# Side-chain replacements in a nanobody against a DUF503 protein

The nanobody covered a surface of the DUF503 domain-containing protein from Aerophobetes bacterium made up of an acidic helix face, neighbouring strands bearing aromatic and charged side chains, and adjoining loops. All structures and outcomes below were computed with a structural model and, though plausible, have not been checked by experiment.

Target sequence: MVIGTLELYIRLLSCNSLKDKRRIVKSLLSRIRNNFNVSIAEVGDYPLWRRAKIGIAFLSPNIQYSNKVLDKILEFIEKEGDFFIIDYRKEIL

Starting nanobody sequence: QVQLQESGGGLVQAGGSLRLSCKASGILVSEHRVTWYRQAPGKERELVALIRKDGNTDTVDSVKGRFTISRDNVQNTVYLEMNNLKPEDTAVYYCNAFHIARNARYWGQGTQVTVSS

Co-folded model of the target and the binder:
């Protein structure tokens, strides 16, 4: 049993206020929760309205399955139109 | 060894057009998100446009409708077509390639674009 973790740094493309950011990030978190069995939250960069730092964690039976889930999450996020991944850190505990 | 080389910059009058090229070696542009950034003197580097691995594109509002990003997988090159250029578009333009699955990124050296009034 392992814990898959992902720390994401996201750039928001069409975001002109902190209110816009909160709406866009809330929508992104909801879509990820609906498509993946994960714990997810915004975890940093709160005052930066064109950026967001997001944390993801999930239980997994093994490292192989964890990497598959992490890769699917990354592809899912990268296909969304209003933002893109600047950087990420994945870790399996 | 990975190299990104920008070209196509120069001096152009306002209202004119340029096409920038970002030619890659050591990587495939088809496997990367490729992004154009620009940096004017005394300003922070800013996003301009990007093309994703699946070919989907985005541009920032300030250049939307004027700039178009495209990719030629045979030439292993990403282009930025810049139309209706304005003096505020004057900057050094950089390309960046990011391989999401490998978390690997590469920068070009930049090409100068100067738009005279």
């Amino acid at each position: 049993m392992v814990i898959g973790t992902l720390e994401l740094y996201i750039r928001l493309l069409s975001c002109n206020s902190l209110k816009d950011k909160r709406r866009i990030v809330k929508s992104l978190l909801s879509r990820i929760r609906n498509n993946f069995n994960v714990s997810i939250a915004e975890v940093g960069d709160y005052p930066l309205w064109r950026r967001a730092k997001i944390g993801i964690a999930f239980l997994s039976p093994n490292i192989q399955y964890s990497n598959k889930v992490l890769d699917k999450i990354l592809e899912f996020i990268e296909k969304e139109g209003d933002f893109f991944i600047i950087d990420y850190r994945k870790e399996i505990l | 060894q990975v190299q990104l080389q920008e070209s196509g910059g120069g001096l152009v009058q306002a209202g004119g057009s340029l096409r920038l090229s970002c030619k890659a070696s050591g990587i495939l542009v088809s496997e990367h998100r490729v992004t154009w950034y620009r940096q004017a003197p005394g300003k922070e580097r800013e996003l301009v446009a990007l093309i994703r691995k699946d070919g989907n594109t985005d541009t920032v509002d300030s250049v939307k409708g004027r700039f178009t990003i495209s990719r030629d997988n045979v030439q292993n090159t990403v282009y930025l077509e810049m139309n209706n250029l304005k003096p505020e578009d004057t900057a050094v333009y950089y390309c960046n390639a990011f391989h999401i699955a490998r978390n690997a990124r590469y920068w070009g050296q930049g090409t100068q674009v100067t738009v005279s009034s």

Residues were numbered sequentially along each chain, not by an antibody scheme. Each trial modified the running best, initially the starting nanobody.

## Trial 1: R52→L

In CDR2, R52 formed a salt bridge with target E78 and hydrogen bonds to the target backbone at E78, E80 and F83. With leucine there, predicted affinity decreased sharply. No reliable complex was obtained, probably because leucine could supply neither the charge nor the hydrogen bonds.

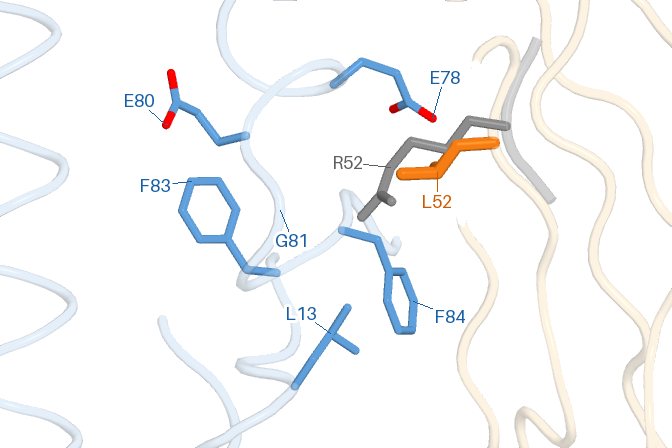
R52→L, with the old side chain in gray, the new one in orange, and target residues including E78, E80 and F83 in blue. Throughout, dashed lines are the polar contacts of just the one model drawn; the text goes by what most predictions agree on, which may be fewer bonds.

## Trial 2: R52→D/N103→D

Aspartate replaced both R52 and the CDR3 residue N103, which hydrogen-bonded to target D87 and the backbone of target Y88. The predicted effect was strongly negative, and the nanobody's placement became uncertain. Repulsion from target E78 and D87 was plausible, although the two replacements were not separated.

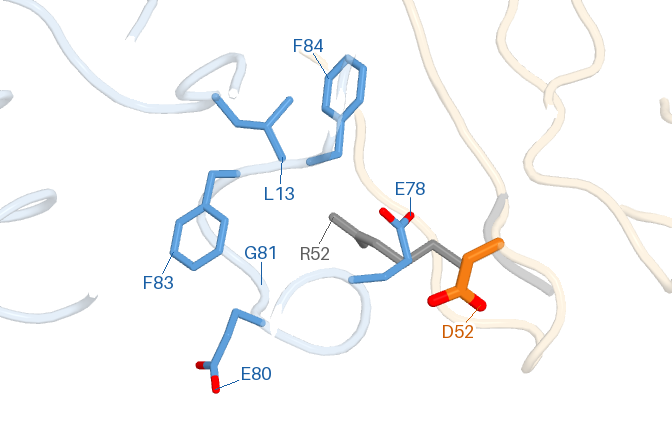
R52→D, overlaid on the earlier pose, near target E78, E80 and F83.

## Trial 3: R105→I

Isoleucine replaced R105, the CDR3 salt-bridge partner of target D87. Computed binding went down steeply. Without a dependable structure the cause remained tentative, but a nonpolar chain may have been a poor neighbour for the carboxylate.

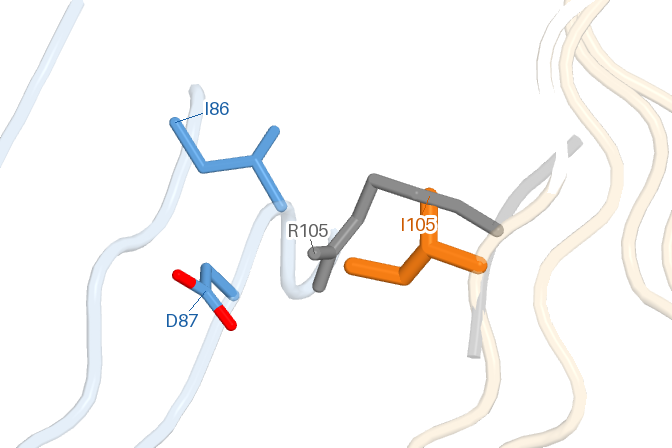
R105→I beside target I86 and D87.

## Trial 4: R102→W/N103→I

Within CDR3, R102 only grazed target Y88, whereas N103 lay against it and hydrogen-bonded to that strand. Together, the replacements had a large negative predicted effect and left the binding mode unresolved. Losing the N103 amide was a likely cause, though the bulky tryptophan could also have contributed.

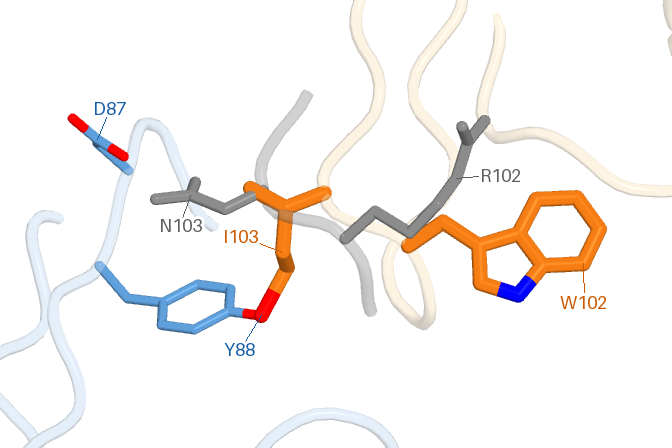
R102→W/N103→I near target D87 and Y88.

## Trial 5: R52→N/I100→N

Asparagine replaced R52 and the CDR3 residue I100, which rested on target E78 and bonded through its backbone to target Y88. Predicted affinity decreased greatly, and no trustworthy arrangement emerged. Asparagine lacks both arginine's reach and isoleucine's nonpolar surface, and either loss might have mattered.

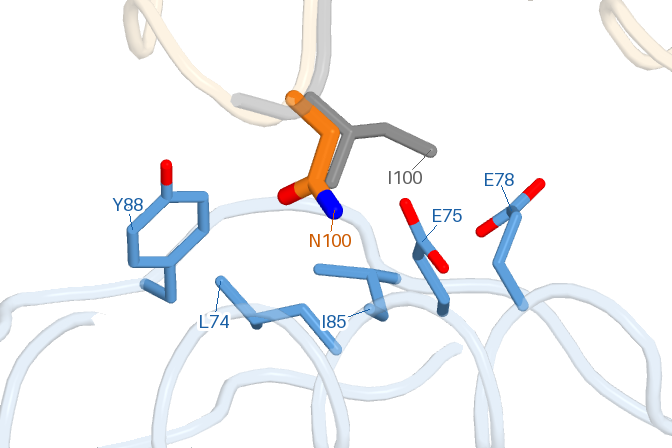
I100→N, overlaid on the earlier pose, near target L74, E78 and Y88.

## Trial 6: R105→M

R105, paired with target D87, was exchanged for methionine. Computed binding went down, though less than with isoleucine. The complex was again poorly defined, but a flexible nonpolar chain was perhaps easier to accommodate than a branched one.

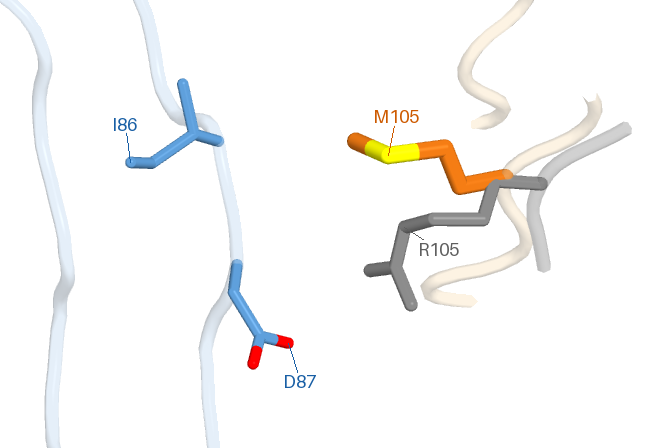
R105→M beside target I86 and D87.

## Trial 7: D58→W

D58 in CDR2 lay against L13 in a target loop. Tryptophan increased predicted affinity substantially, and this variant became the running best.

W58 kept the contact with target L13. Framework L47 gained contact with target R11, R52 exchanged its hydrogen bond to target E80 for packing against G81, and binder F98 left target Y88. Tryptophan plausibly suited a leucine neighbour better, although simply removing a negative charge may have explained much of the gain.

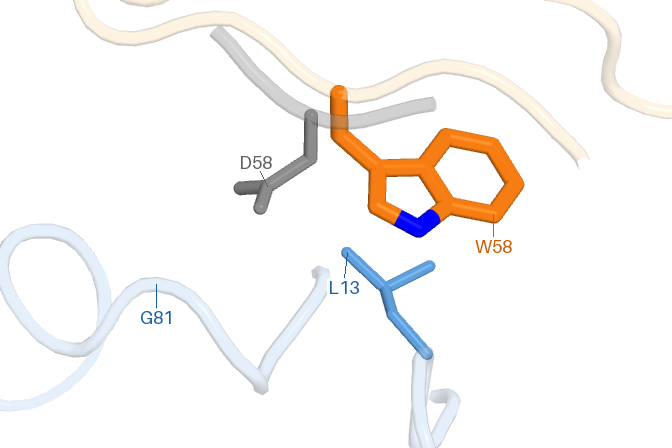
D58→W with target L13 and G81.

## Trial 8: I100→V/A101→L

Binder I100 now touched L74 and E78 on the target helix, and both it and A101 made backbone hydrogen bonds to target Y88. The predicted effect of the pair was positive, and both replacements were carried forward.

V100 preserved its predecessor's contacts, while L101 added packing against target D71 and E75. Among other shifts, W58 gained a hydrogen bond to target S14, and R52 lost its salt bridge to target E78. Wider coverage of the helix may have helped, but neither replacement was tested alone.

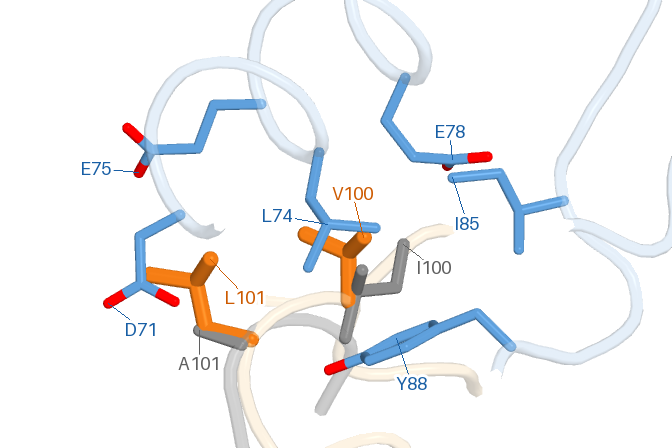
I100→V/A101→L with target D71, L74, E75, E78 and Y88.

## Trial 9: W58→N/R105→E

Binder W58 contacted target L13 and S14, and R105 paired with target D87. Computed binding held roughly level, so the running best was retained.

N58 still touched target L13 and hydrogen-bonded to the G81 backbone, while binder N56 reached the backbone of target K79. E105 made no lasting contact. Neither the aromatic ring nor the salt bridge appeared indispensable in this background, although opposing effects could have cancelled.

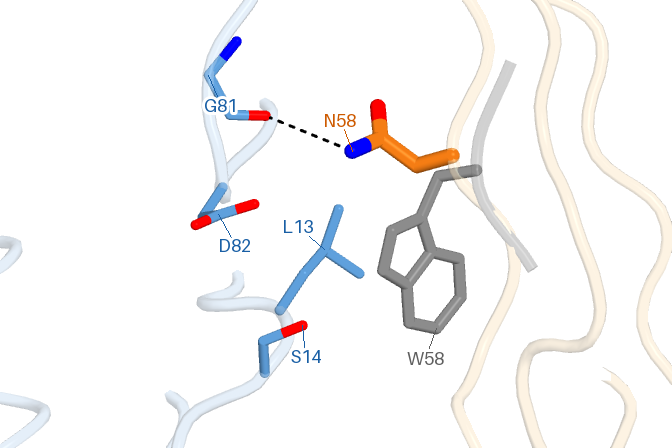
W58→N with target L13, S14 and G81.

## Trial 10: R102→Q

Glutamine replaced R102, which only brushed target Y88. Predicted affinity was essentially unchanged, and R102 stayed. Q102 was equally peripheral, suggesting that this side chain contributed little.

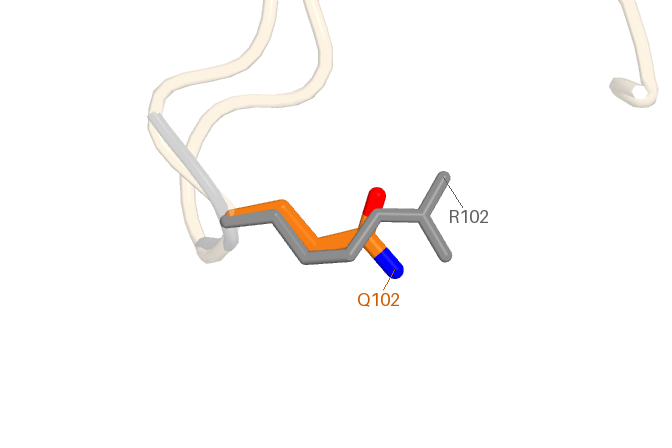
R102→Q, with no target residue near enough to be drawn.

## Trial 11: R33→F

R33 in CDR1 formed a salt bridge with target E78, lay on F84 and hydrogen-bonded to the I85 backbone. Phenylalanine had a negative predicted effect.

The ring packed against target E78 and F84 but made neither polar interaction, and binder N103 lost its bond to target D87. A new salt bridge from binder K53 to target E78 apparently did not compensate.

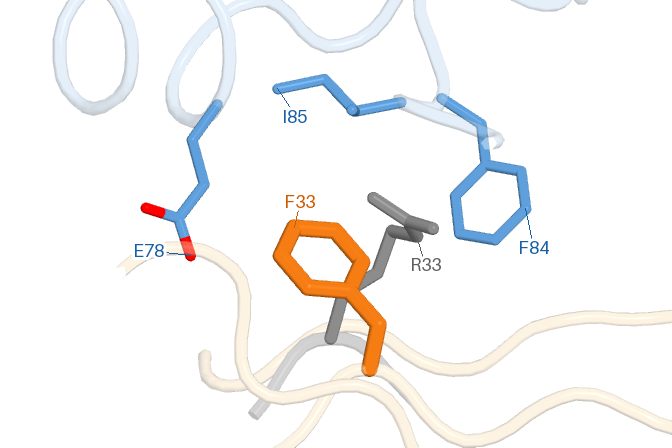
R33→F with target E78, F84 and I85.

## Trial 12: D54→N

D54 in CDR2 sat close to the similarly charged target E80. With asparagine, computed binding went up, giving a new running best. N54 hydrogen-bonded to the backbone of target K79, so the amide probably both relieved repulsion and supplied a donor, with almost no change in size.

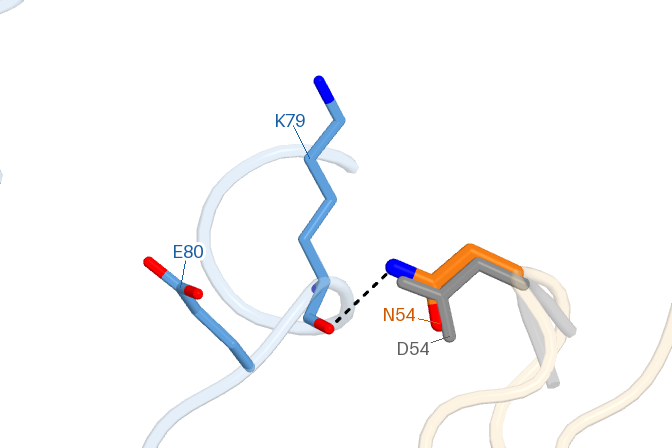
D54→N beside target K79 and E80.

## Trial 13: L101→I

Binder L101 rested on target D71 and E75 and made a backbone hydrogen bond to Y88. The predicted effect of isoleucine was neutral, and leucine was kept. I101 reproduced those contacts, suggesting that either branching pattern fitted the helix surface.

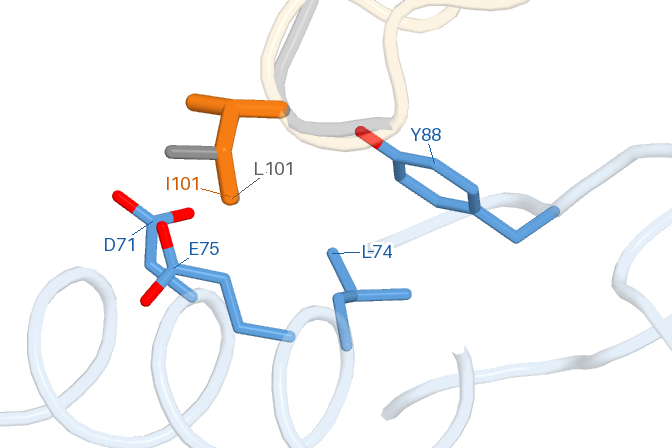
L101→I with target D71, L74, E75 and Y88.

## Trial 14: F98→K/V100→K

Lysines replaced two CDR3 residues: F98, now against target I85, and V100, against target L74 and E78. A large decrease in predicted affinity followed, and the nanobody could not be placed with confidence. Despite the nearby acids, burying charge against nonpolar residues was probably costly, though each lysine's share was unknown.

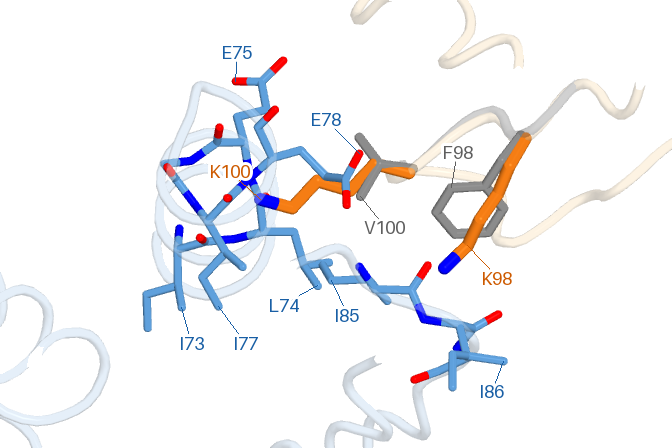
F98→K/V100→K, overlaid on the earlier pose, near target L74, E78 and I85.

## Trial 15: H32→T

H32 in CDR1 had no persistent contact with the target. Threonine left computed binding about where it was and was not adopted. It likewise found no partner, consistent with a position outside the interface.

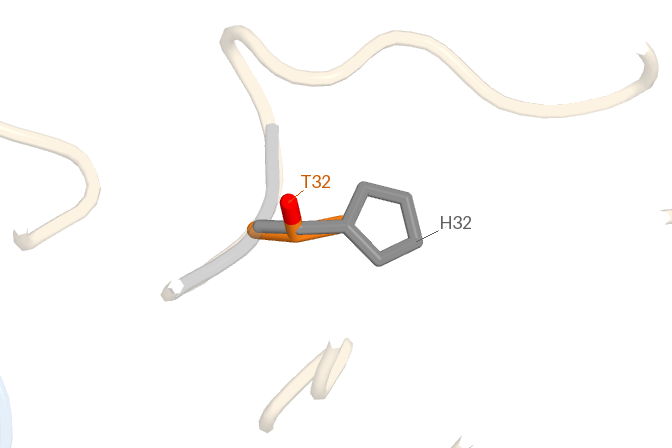
H32→T, with no target residue close enough to be shown.

## Trial 16: R105→K

Lysine took the place of R105, the partner of target D87. Predicted affinity scarcely moved, and the running best stood. K105 maintained the salt bridge and packed against the aspartate, so either basic side chain seemed adequate.

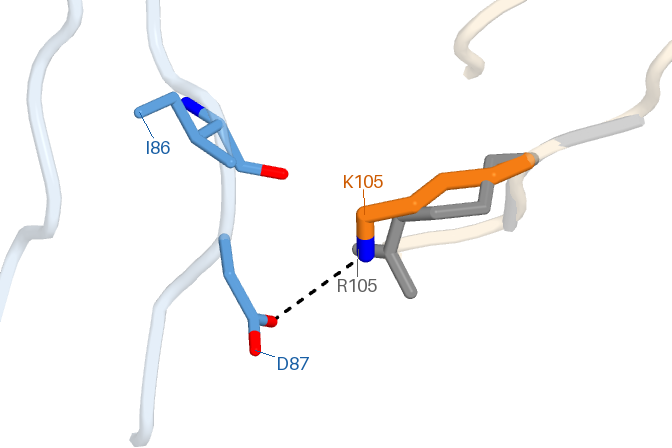
R105→K beside target I86 and D87.

## Trial 17: N103→F

Phenylalanine replaced N103, which hydrogen-bonded to target D87 and the Y88 backbone. Computed binding went down. F103 touched both residues without those bonds, and the salt bridge from binder R105 also disappeared. Depriving target D87 of its polar partners likely outweighed the added packing.

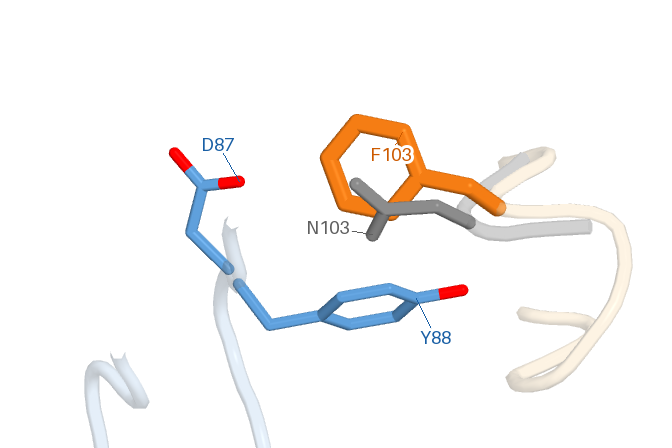
N103→F with target D87 and Y88.

## Trial 18: H32→T/N103→R

This trial changed the noncontacting H32 together with N103, the partner of target D87 and Y88. There was no appreciable predicted effect, and neither replacement was kept.

R103 formed a salt bridge with target D87 and preserved the hydrogen bond to the Y88 backbone. It also touched target R89, whose like charge may have offset any benefit.

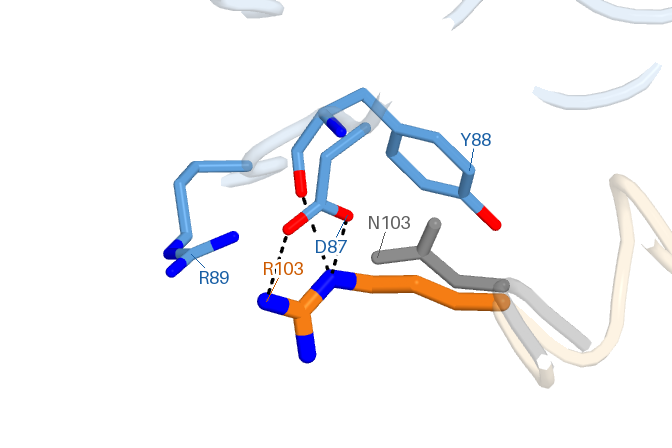
N103→R with target D87, Y88 and R89.

## Final design and target preferences

The best design overall carried D54→N/D58→W/I100→V/A101→L. Its interface was modelled with confidence, and its predicted affinity was far above that of the start.

Final nanobody sequence: QVQLQESGGGLVQAGGSLRLSCKASGILVSEHRVTWYRQAPGKERELVALIRKNGNTWTVDSVKGRFTISRDNVQNTVYLEMNNLKPEDTAVYYCNAFHVLRNARYWGQGTQVTVSS

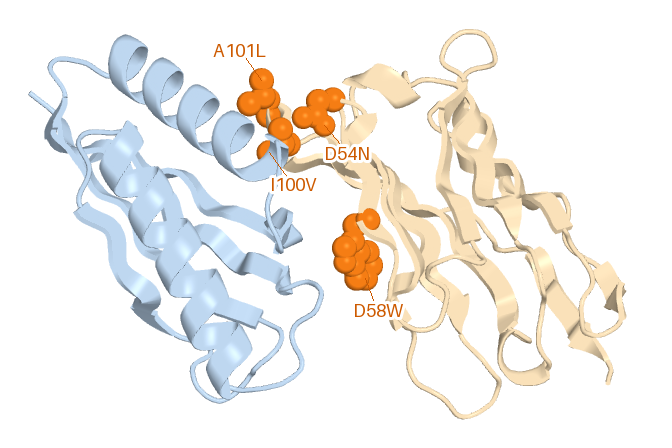
The whole final complex, with the target in pale blue, the binder in pale orange and side chains differing from the start as orange spheres.

The predictions favored arginine at binder positions 33 and 52, to engage target E78 and the nearby backbone. They favored nonpolar residues at 98 and 100, against target I85 and L74, and accepted leucine or isoleucine at 101 along the helix. In CDR2, they preferred a neutral amide at 54 and an uncharged residue at 58, where tryptophan had the clearest support. Facing target D87 and Y88, position 103 was best served by a hydrogen-bond donor such as asparagine or arginine. Position 105 accepted arginine or lysine, and even glutamate in one paired variant, while 32 and 102 tolerated the polar replacements tried.

The changes to avoid, according to these predictions, were removing the arginine at 33 or 52, placing acids near target E80 or L13, introducing lysines together at 98 and 100, and putting hydrophobic side chains at 103 or 105.